Scientist: The target is a phage NinX family protein from Burkholderiales.

Target sequence: MKVSELEGAELDAWVAKAHGMVSMEYPIAKGKPLTQFWGYDKREGVHAGPRVAVDKFKPSADWSWGGPIIEREKIWLSDEDDSWIASCPPHVDTGTGRDLIQTGKSPLVAAMRAYVASKYGEEVPND

Starting minibinder: SVQARYDQTERDMEDLERIAADVRKAIRRSSGADRAREERRMRETLREHKTKLKEYERLERMLQ

Here is the predicted structure of the unmutated complex.
């Protein structure tokens, strides 16, 4: 799937993955559906860090989640005509020297697409 | 040809992405009027990339 087509919950899920989170499930109570969380792998012998419910983690719509990502990754934002453009440095890309540039209807959508692209390029992998 | 134009548009976008990376670095080491100039260059680079991307997508549809 092209990163430029990601939005909403699908975009937010790829942001979590790009941020190094993994999907986790566990039962809250007997007879209830499993609850899904974003979190970090505990097997690395450190504090797992915070967990966040999948339906509360919305960096593409919520500045409290998206803003720290923009700041840490030094994502450039520009308001051009009727859309936003974001440029993100490549995370560990060694040999292209190219920023990852994406657009979106809001600054958060553009920035989160650029962040995902900085990890995966123009297309995200299957599952 | 449509294919040749498609390939050239892709190269143009890659060049703009490299320019964006260079300008971002220049902004960080600049101040005052020099920084303002580099910031304008970044906005222009991103605007050009958006134009090229629209052309790229149009050509891609023609090749399907």
């Amino acid at each position: 799937m092209k990163v430029s087509e990601l939005e909403g919950a699908e975009l937010d899920a790829w942001v979590a993955k790009a941020h190094g989170m993994v999907s986790m499930e566990y039962p809250i109570a007997k007879g209830k559906p499993l609850t899904q969380f974003w979190g970090y792998d505990k097997r690395e012998g450190v504090h797992a860090g915070p967990r966040v419910a999948v339906d509360k983690f919305k960096p593409s719509a919520d500045w409290s989640w998206g803003g720290p990502i923009i700041e840490r990754e030094k994502i450039w934002l520009s308001d051009e005509d009727d859309s936003w453009i974001a440029s993100c440095p490549p995370h560990v890309d060694t040999g292209t020297g190219r920023d990852l540039i994406q657009t979106g209807k809001s600054p958060l959508v553009a920035a989160m697409r650029a962040y995902v692209a900085s990890k995966y390029g123009e297309e995200v992998p299957n599952d | 040809s449509v294919q040749a134009r498609y390939d050239q548009t892709e190269r143009d976008m890659e060049d703009l992405e490299r320019i964006a990376a260079d300008v971002r670095k220049a902004i960080r080491r600049s101040s005052g009027a020099d920084r303002a100039r580099e910031e304008r260059r970044m906005r222009e680079t991103l605007r050009e990339h958006k134009t090229k991307l629209k052309e790229y997508e149009r050509l891609e549809r023609m090749l399907q």

Colleague: All structures and effects on binding here are computed, based on how a structure prediction model judges the interface, and none is measured.

Scientist: The first round is Arg47Glu. Binder Arg47 rests against target Glu80 and forms a salt bridge with it. Is complex formation favoured or disfavoured?

Colleague: Disfavoured, in the prediction. Glu47 still touches Glu80, but two negative charges now meet and probably repel. The starting design remains the reference, our best so far.

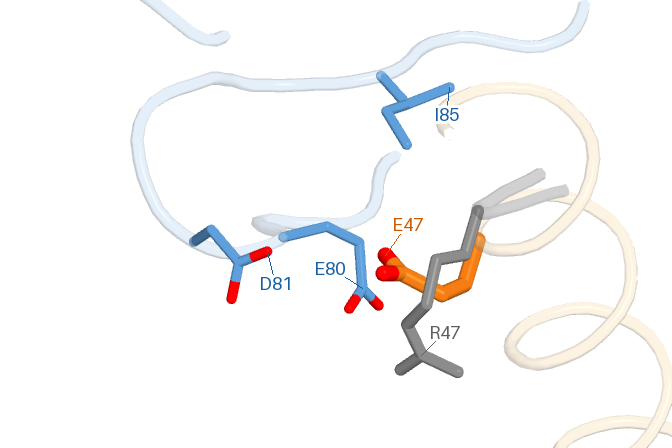
Arg47Glu near target Glu80, Asp81 and Ile85, with the old side chain gray, the new one orange and target residues blue. Throughout, dashed lines are the polar contacts of just the one model drawn; the text goes by what most predictions agree on, which may be fewer bonds.

Scientist: Binder Leu46 lies on target Ile85 and Ile101, and binder His49 on Ile101. How does Leu46Trp/His49Tyr fare against the reference?

Colleague: It is predicted to fare worse. Trp46 reaches target Trp76, Leu77, Ser78 and Ile85, while Tyr49 keeps Ile101. Binder Glu39 loses target Trp76, so the added bulk may displace neighbours, though neither replacement is isolated.

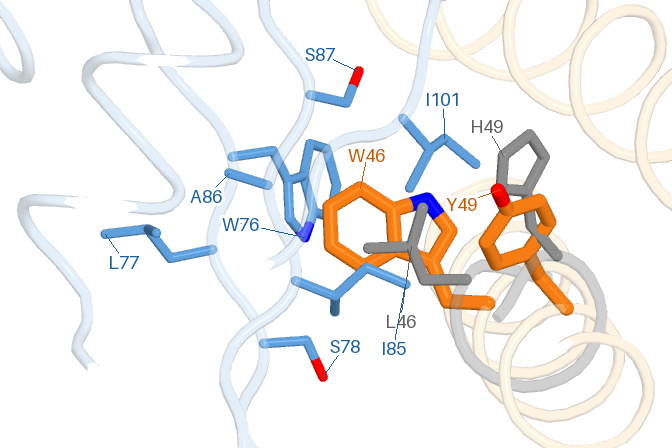
Leu46Trp/His49Tyr with target Trp76, Ile85 and Ile101.

Scientist: Leu46Val/Arg47Met changes the binder residues touching those two isoleucines and target Glu80. Where does it land?

Colleague: Far below the reference, with no reliable placement predicted. A shorter hydrophobic side chain and a lost positive charge could both contribute.

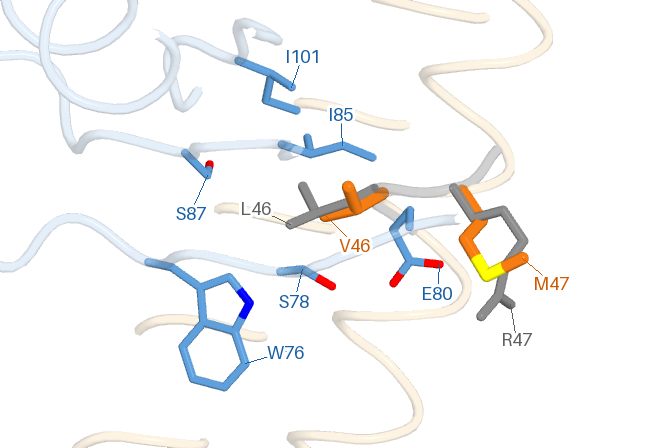
Leu46Val/Arg47Met overlaid on the reference pose, near target Glu80, Ile85 and Ile101.

Scientist: Binder Glu14 makes a salt bridge with target Arg98, and binder Ile27 contacts target Trp76. What does Glu14Lys/Ile27Leu do to affinity?

Colleague: Predicted affinity stays about the same, so we keep the reference. Lys14 touches Arg98 without the bridge, and Leu27 still covers Trp76. Binder Arg24 gains hydrogen bonds to the backbone of target Lys74 and Ser87. The bridge may be dispensable, or its loss offset.

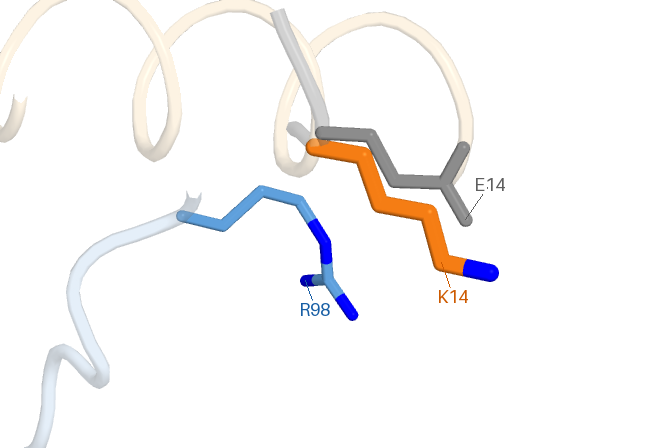
Glu14Lys beside target Arg98.

Scientist: Binder Arg43 only grazes target Ser78 and Glu80. What would you expect from Arg43Trp?

Colleague: Expect much weaker binding, as the model finds no convincing arrangement. Those faint contacts hardly explain it, but a large, rigid ring may suit this acidic edge poorly.

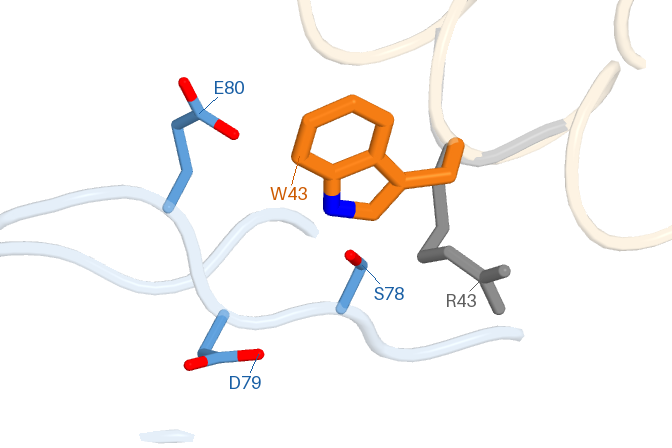
Arg43Trp near target Ser78, Asp79 and Glu80.

Scientist: Binder Glu14 and Arg18 both lean on target Arg98, Glu14 with its salt bridge. Does Glu14Val/Arg18Gln favour the complex?

Colleague: It is predicted to disfavour it. Both new residues touch Arg98, without the bridge. That bridge went earlier at no net cost, so its loss is an incomplete explanation.

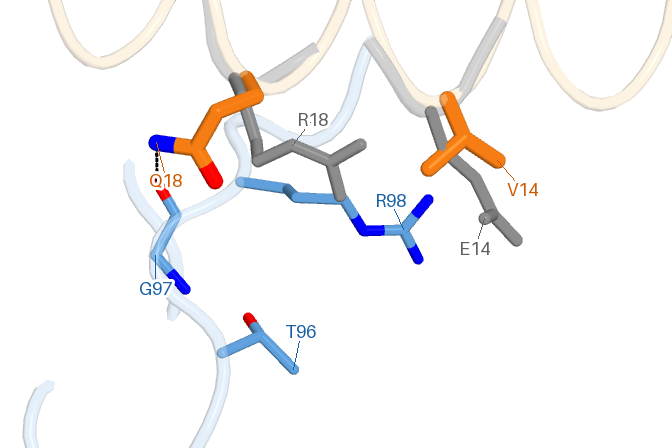
Glu14Val/Arg18Gln beside target Thr96, Gly97 and Arg98.

Scientist: Binder Ala21 brushes the target loop of Gly97, Arg98 and Asp99, while Leu46 sits on the isoleucines. How does Ala21Leu/Leu46Met fare?

Colleague: Far worse in the prediction, which cannot settle on a complex. Leucine may suit the polar loop badly, or methionine may fit the hydrophobic patch less well.

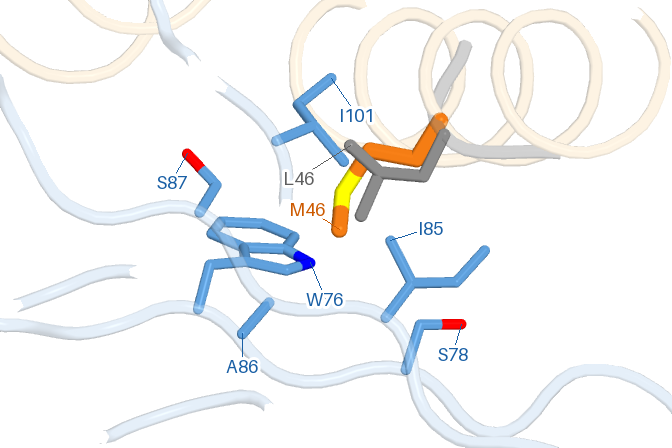
Leu46Met near target Trp76, Ile85 and Ile101.

Scientist: Binder Lys50 bridges to target Asp82, hydrogen-bonds to Ser83 and the Glu80 backbone, and touches Ile85. Where does Lys50Tyr land?

Colleague: Above the reference, as computed, and it becomes the new one. Tyr50 lies against Glu80, Ser83 and Ile85. Covering that surface with a broad ring apparently outweighs the lost polar bonds.

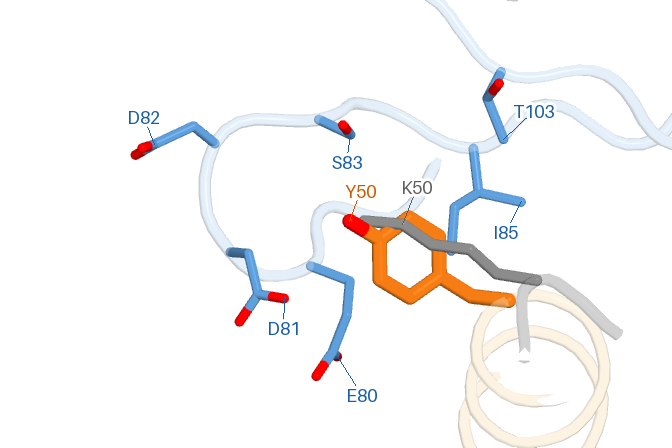
Lys50Tyr with target Glu80, Asp82, Ser83 and Ile85.

Scientist: With that ring on target Glu80, Ser83 and Ile85, what does Tyr50Ala do to affinity?

Colleague: It reduces predicted affinity. Ala50 reaches only Ile85, which suggests that the wider coverage matters. Tyrosine stays.

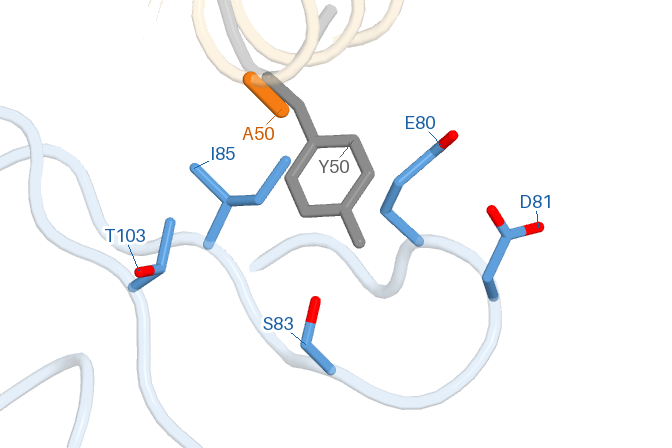
Tyr50Ala near target Glu80, Ser83 and Ile85.

Scientist: Binder Glu14 bridges to target Arg98, which binder Ala21 now also touches. What would you expect from Glu14His/Ala21Gln?

Colleague: Expect stronger binding, probably, and both carry forward. His14 stays on Arg98 and hydrogen-bonds to target Glu122, while Gln21 spans Gly97, Arg98 and Asp99. Binder Glu17 adds a hydrogen bond to the target's Ile101 backbone. Polar side chains seem to suit this loop, though the credit cannot be divided.

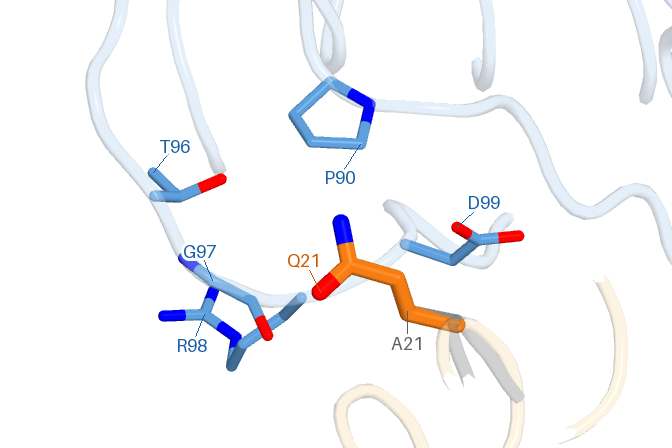
Ala21Gln beside target Gly97, Arg98 and Asp99.

Scientist: Binder Arg24 rests on target Pro89 and forms a salt bridge with Asp99. Is the complex favoured by Arg24Ile?

Colleague: Strongly disfavoured, with no dependable binding mode predicted. Isoleucine lacks arginine's reach and charge, so this likely removes an anchor.

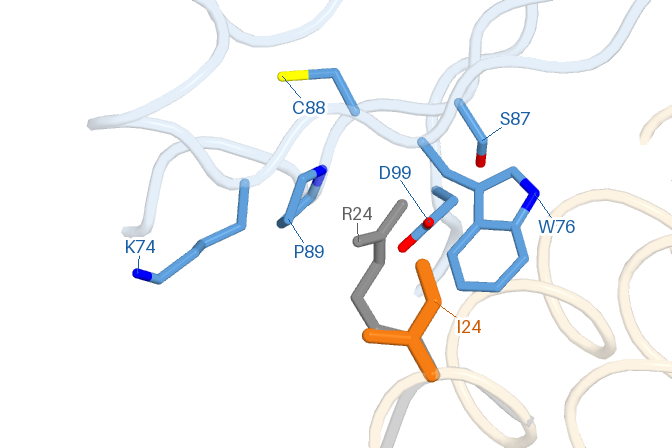
Arg24Ile overlaid on the reference pose, near target Lys74, Ser87, Pro89 and Asp99.

Scientist: Binder Arg18 lies against target Arg98. How does Arg18Lys fare?

Colleague: About equally in the prediction, so Arg18 stays. Lys18 only skims Gly97 and Arg98, suggesting that close contact here contributes little.

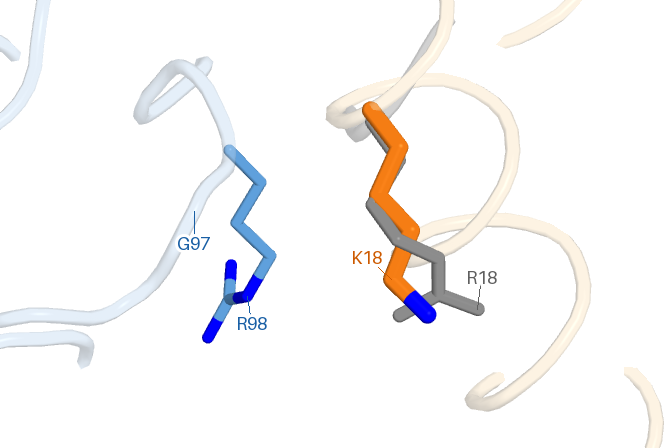
Arg18Lys beside target Gly97 and Arg98.

Scientist: In the current reference, binder Arg43 makes a salt bridge with target Asp79. Where does Arg43Lys land?

Colleague: Above it, by prediction, making it the new reference. Lys43 has only faint contact with Ser78 and Asp79, which doesn't explain the gain. Binder Tyr50 acquires a hydrogen bond to target Ser83, so the benefit may be indirect.

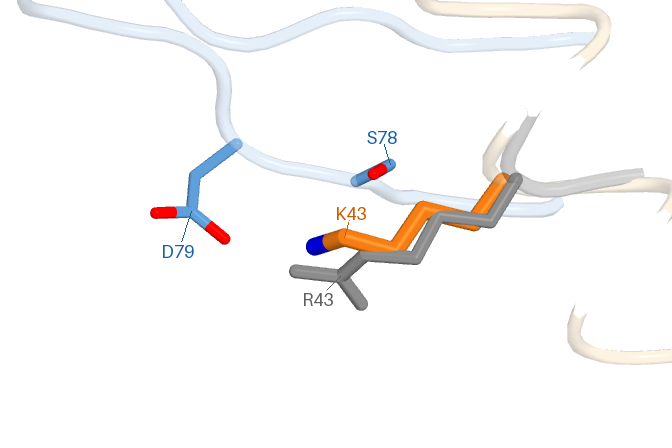
Arg43Lys near target Ser78 and Asp79.

Scientist: Binder Tyr50 now has that bond as well as its contacts with target Glu80, Ser83 and Ile85. What does Tyr50Ala do to affinity here?

Colleague: Predicted affinity drops sharply. Ala50 scarcely reaches Ile85, and binder Glu17 and Gln21 lose hydrogen bonds to the backbone of target Ile101 and Arg98, respectively. The ring may help seat both helices.

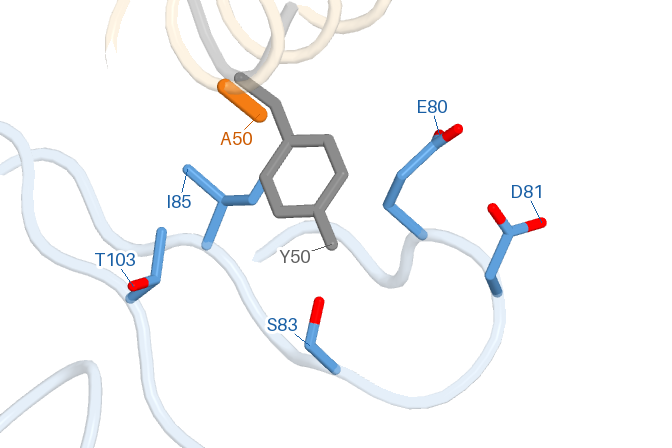
Tyr50Ala with target Glu80, Ser83 and Ile85.

Scientist: Binder Gln21 touches target Arg98 and Asp99 and hydrogen-bonds to the Arg98 backbone, while binder Leu53 grazes target Thr103. What would you expect from Gln21Leu/Leu53Phe?

Colleague: Expect much weaker binding. Leu21 contacts Pro90 and the loop from Gly97 to Asp99, and Phe53 settles on Thr103. However, leucine cannot make glutamine's hydrogen bond, binder His14 loses target Glu122, and binder Glu17 loses target Ile101. The extra packing apparently fails to compensate, though either replacement could be responsible.

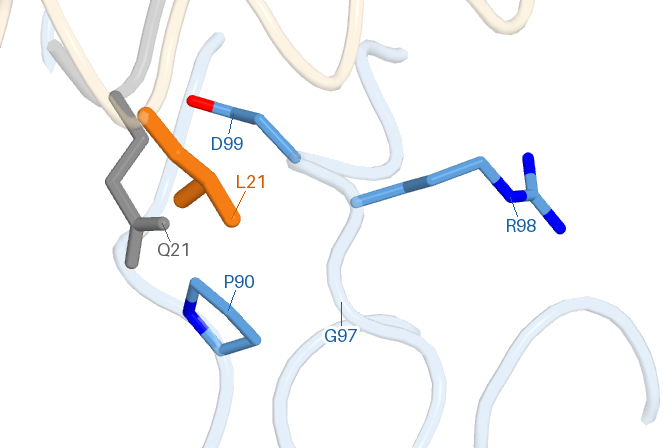
Gln21Leu beside target Pro90, Gly97, Arg98 and Asp99.

Scientist: Binder Arg18 sits against the like-charged target Arg98, and binder Arg47 bridges to target Glu80. Does Arg18Lys/Arg47Met favour the complex?

Colleague: It is predicted to disfavour it strongly, and the model cannot place the binder with confidence. Arg18Lys alone was neutral in an earlier reference, so losing the Glu80 bridge is the likelier cause.

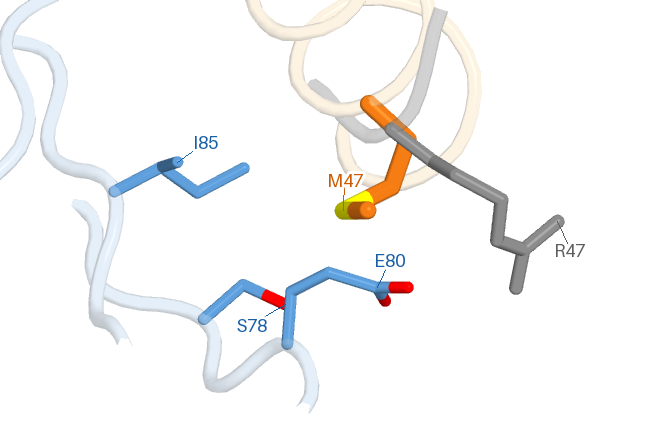
Arg47Met near target Ser78, Glu80 and Ile85.

Scientist: Which design is best overall?

Colleague: The one carrying Glu14His/Ala21Gln/Arg43Lys/Lys50Tyr. It is predicted to bind far better than the start, with a confidently modelled interface.

Final sequence: SVQARYDQTERDMHDLERIAQDVRKAIRRSSGADRAREERRMKETLREHYTKLKEYERLERMLQ

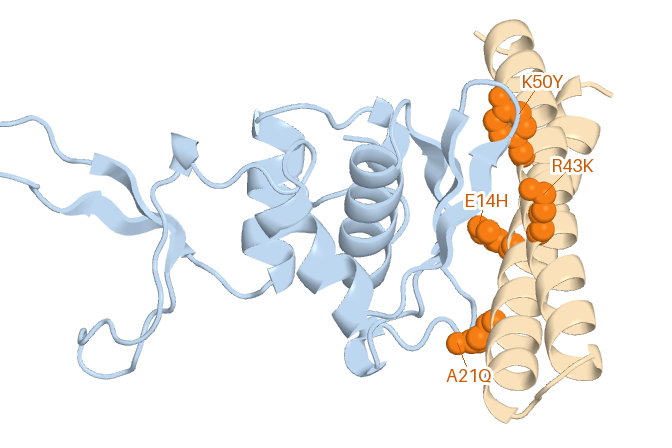
The final complex, with the target pale blue, the binder pale orange and side chains that differ from the start as orange spheres.

Scientist: What does this target want from a binder?

Colleague: The predictions favour arginine at binder positions 24 and 47, paired with target Asp99 and Glu80, and tyrosine at 50, covering target Glu80, Ser83 and Ile85. Binder Leu46 and His49 lie on the target's isoleucine patch, while binder Ile27, Glu39 and Met42 surround target Trp76. Along the target's Arg98 loop, they favour polar residues: binder Glu17, with His14 and Gln21 as a pair. Lysine is preferred at 43, and is tolerated at 18 on its own.

They argue against removing either anchoring arginine, shrinking 50 to alanine or putting tryptophan at 43. Leucine at 21 and departures from Leu46 also look risky, though these only appear alongside other replacements.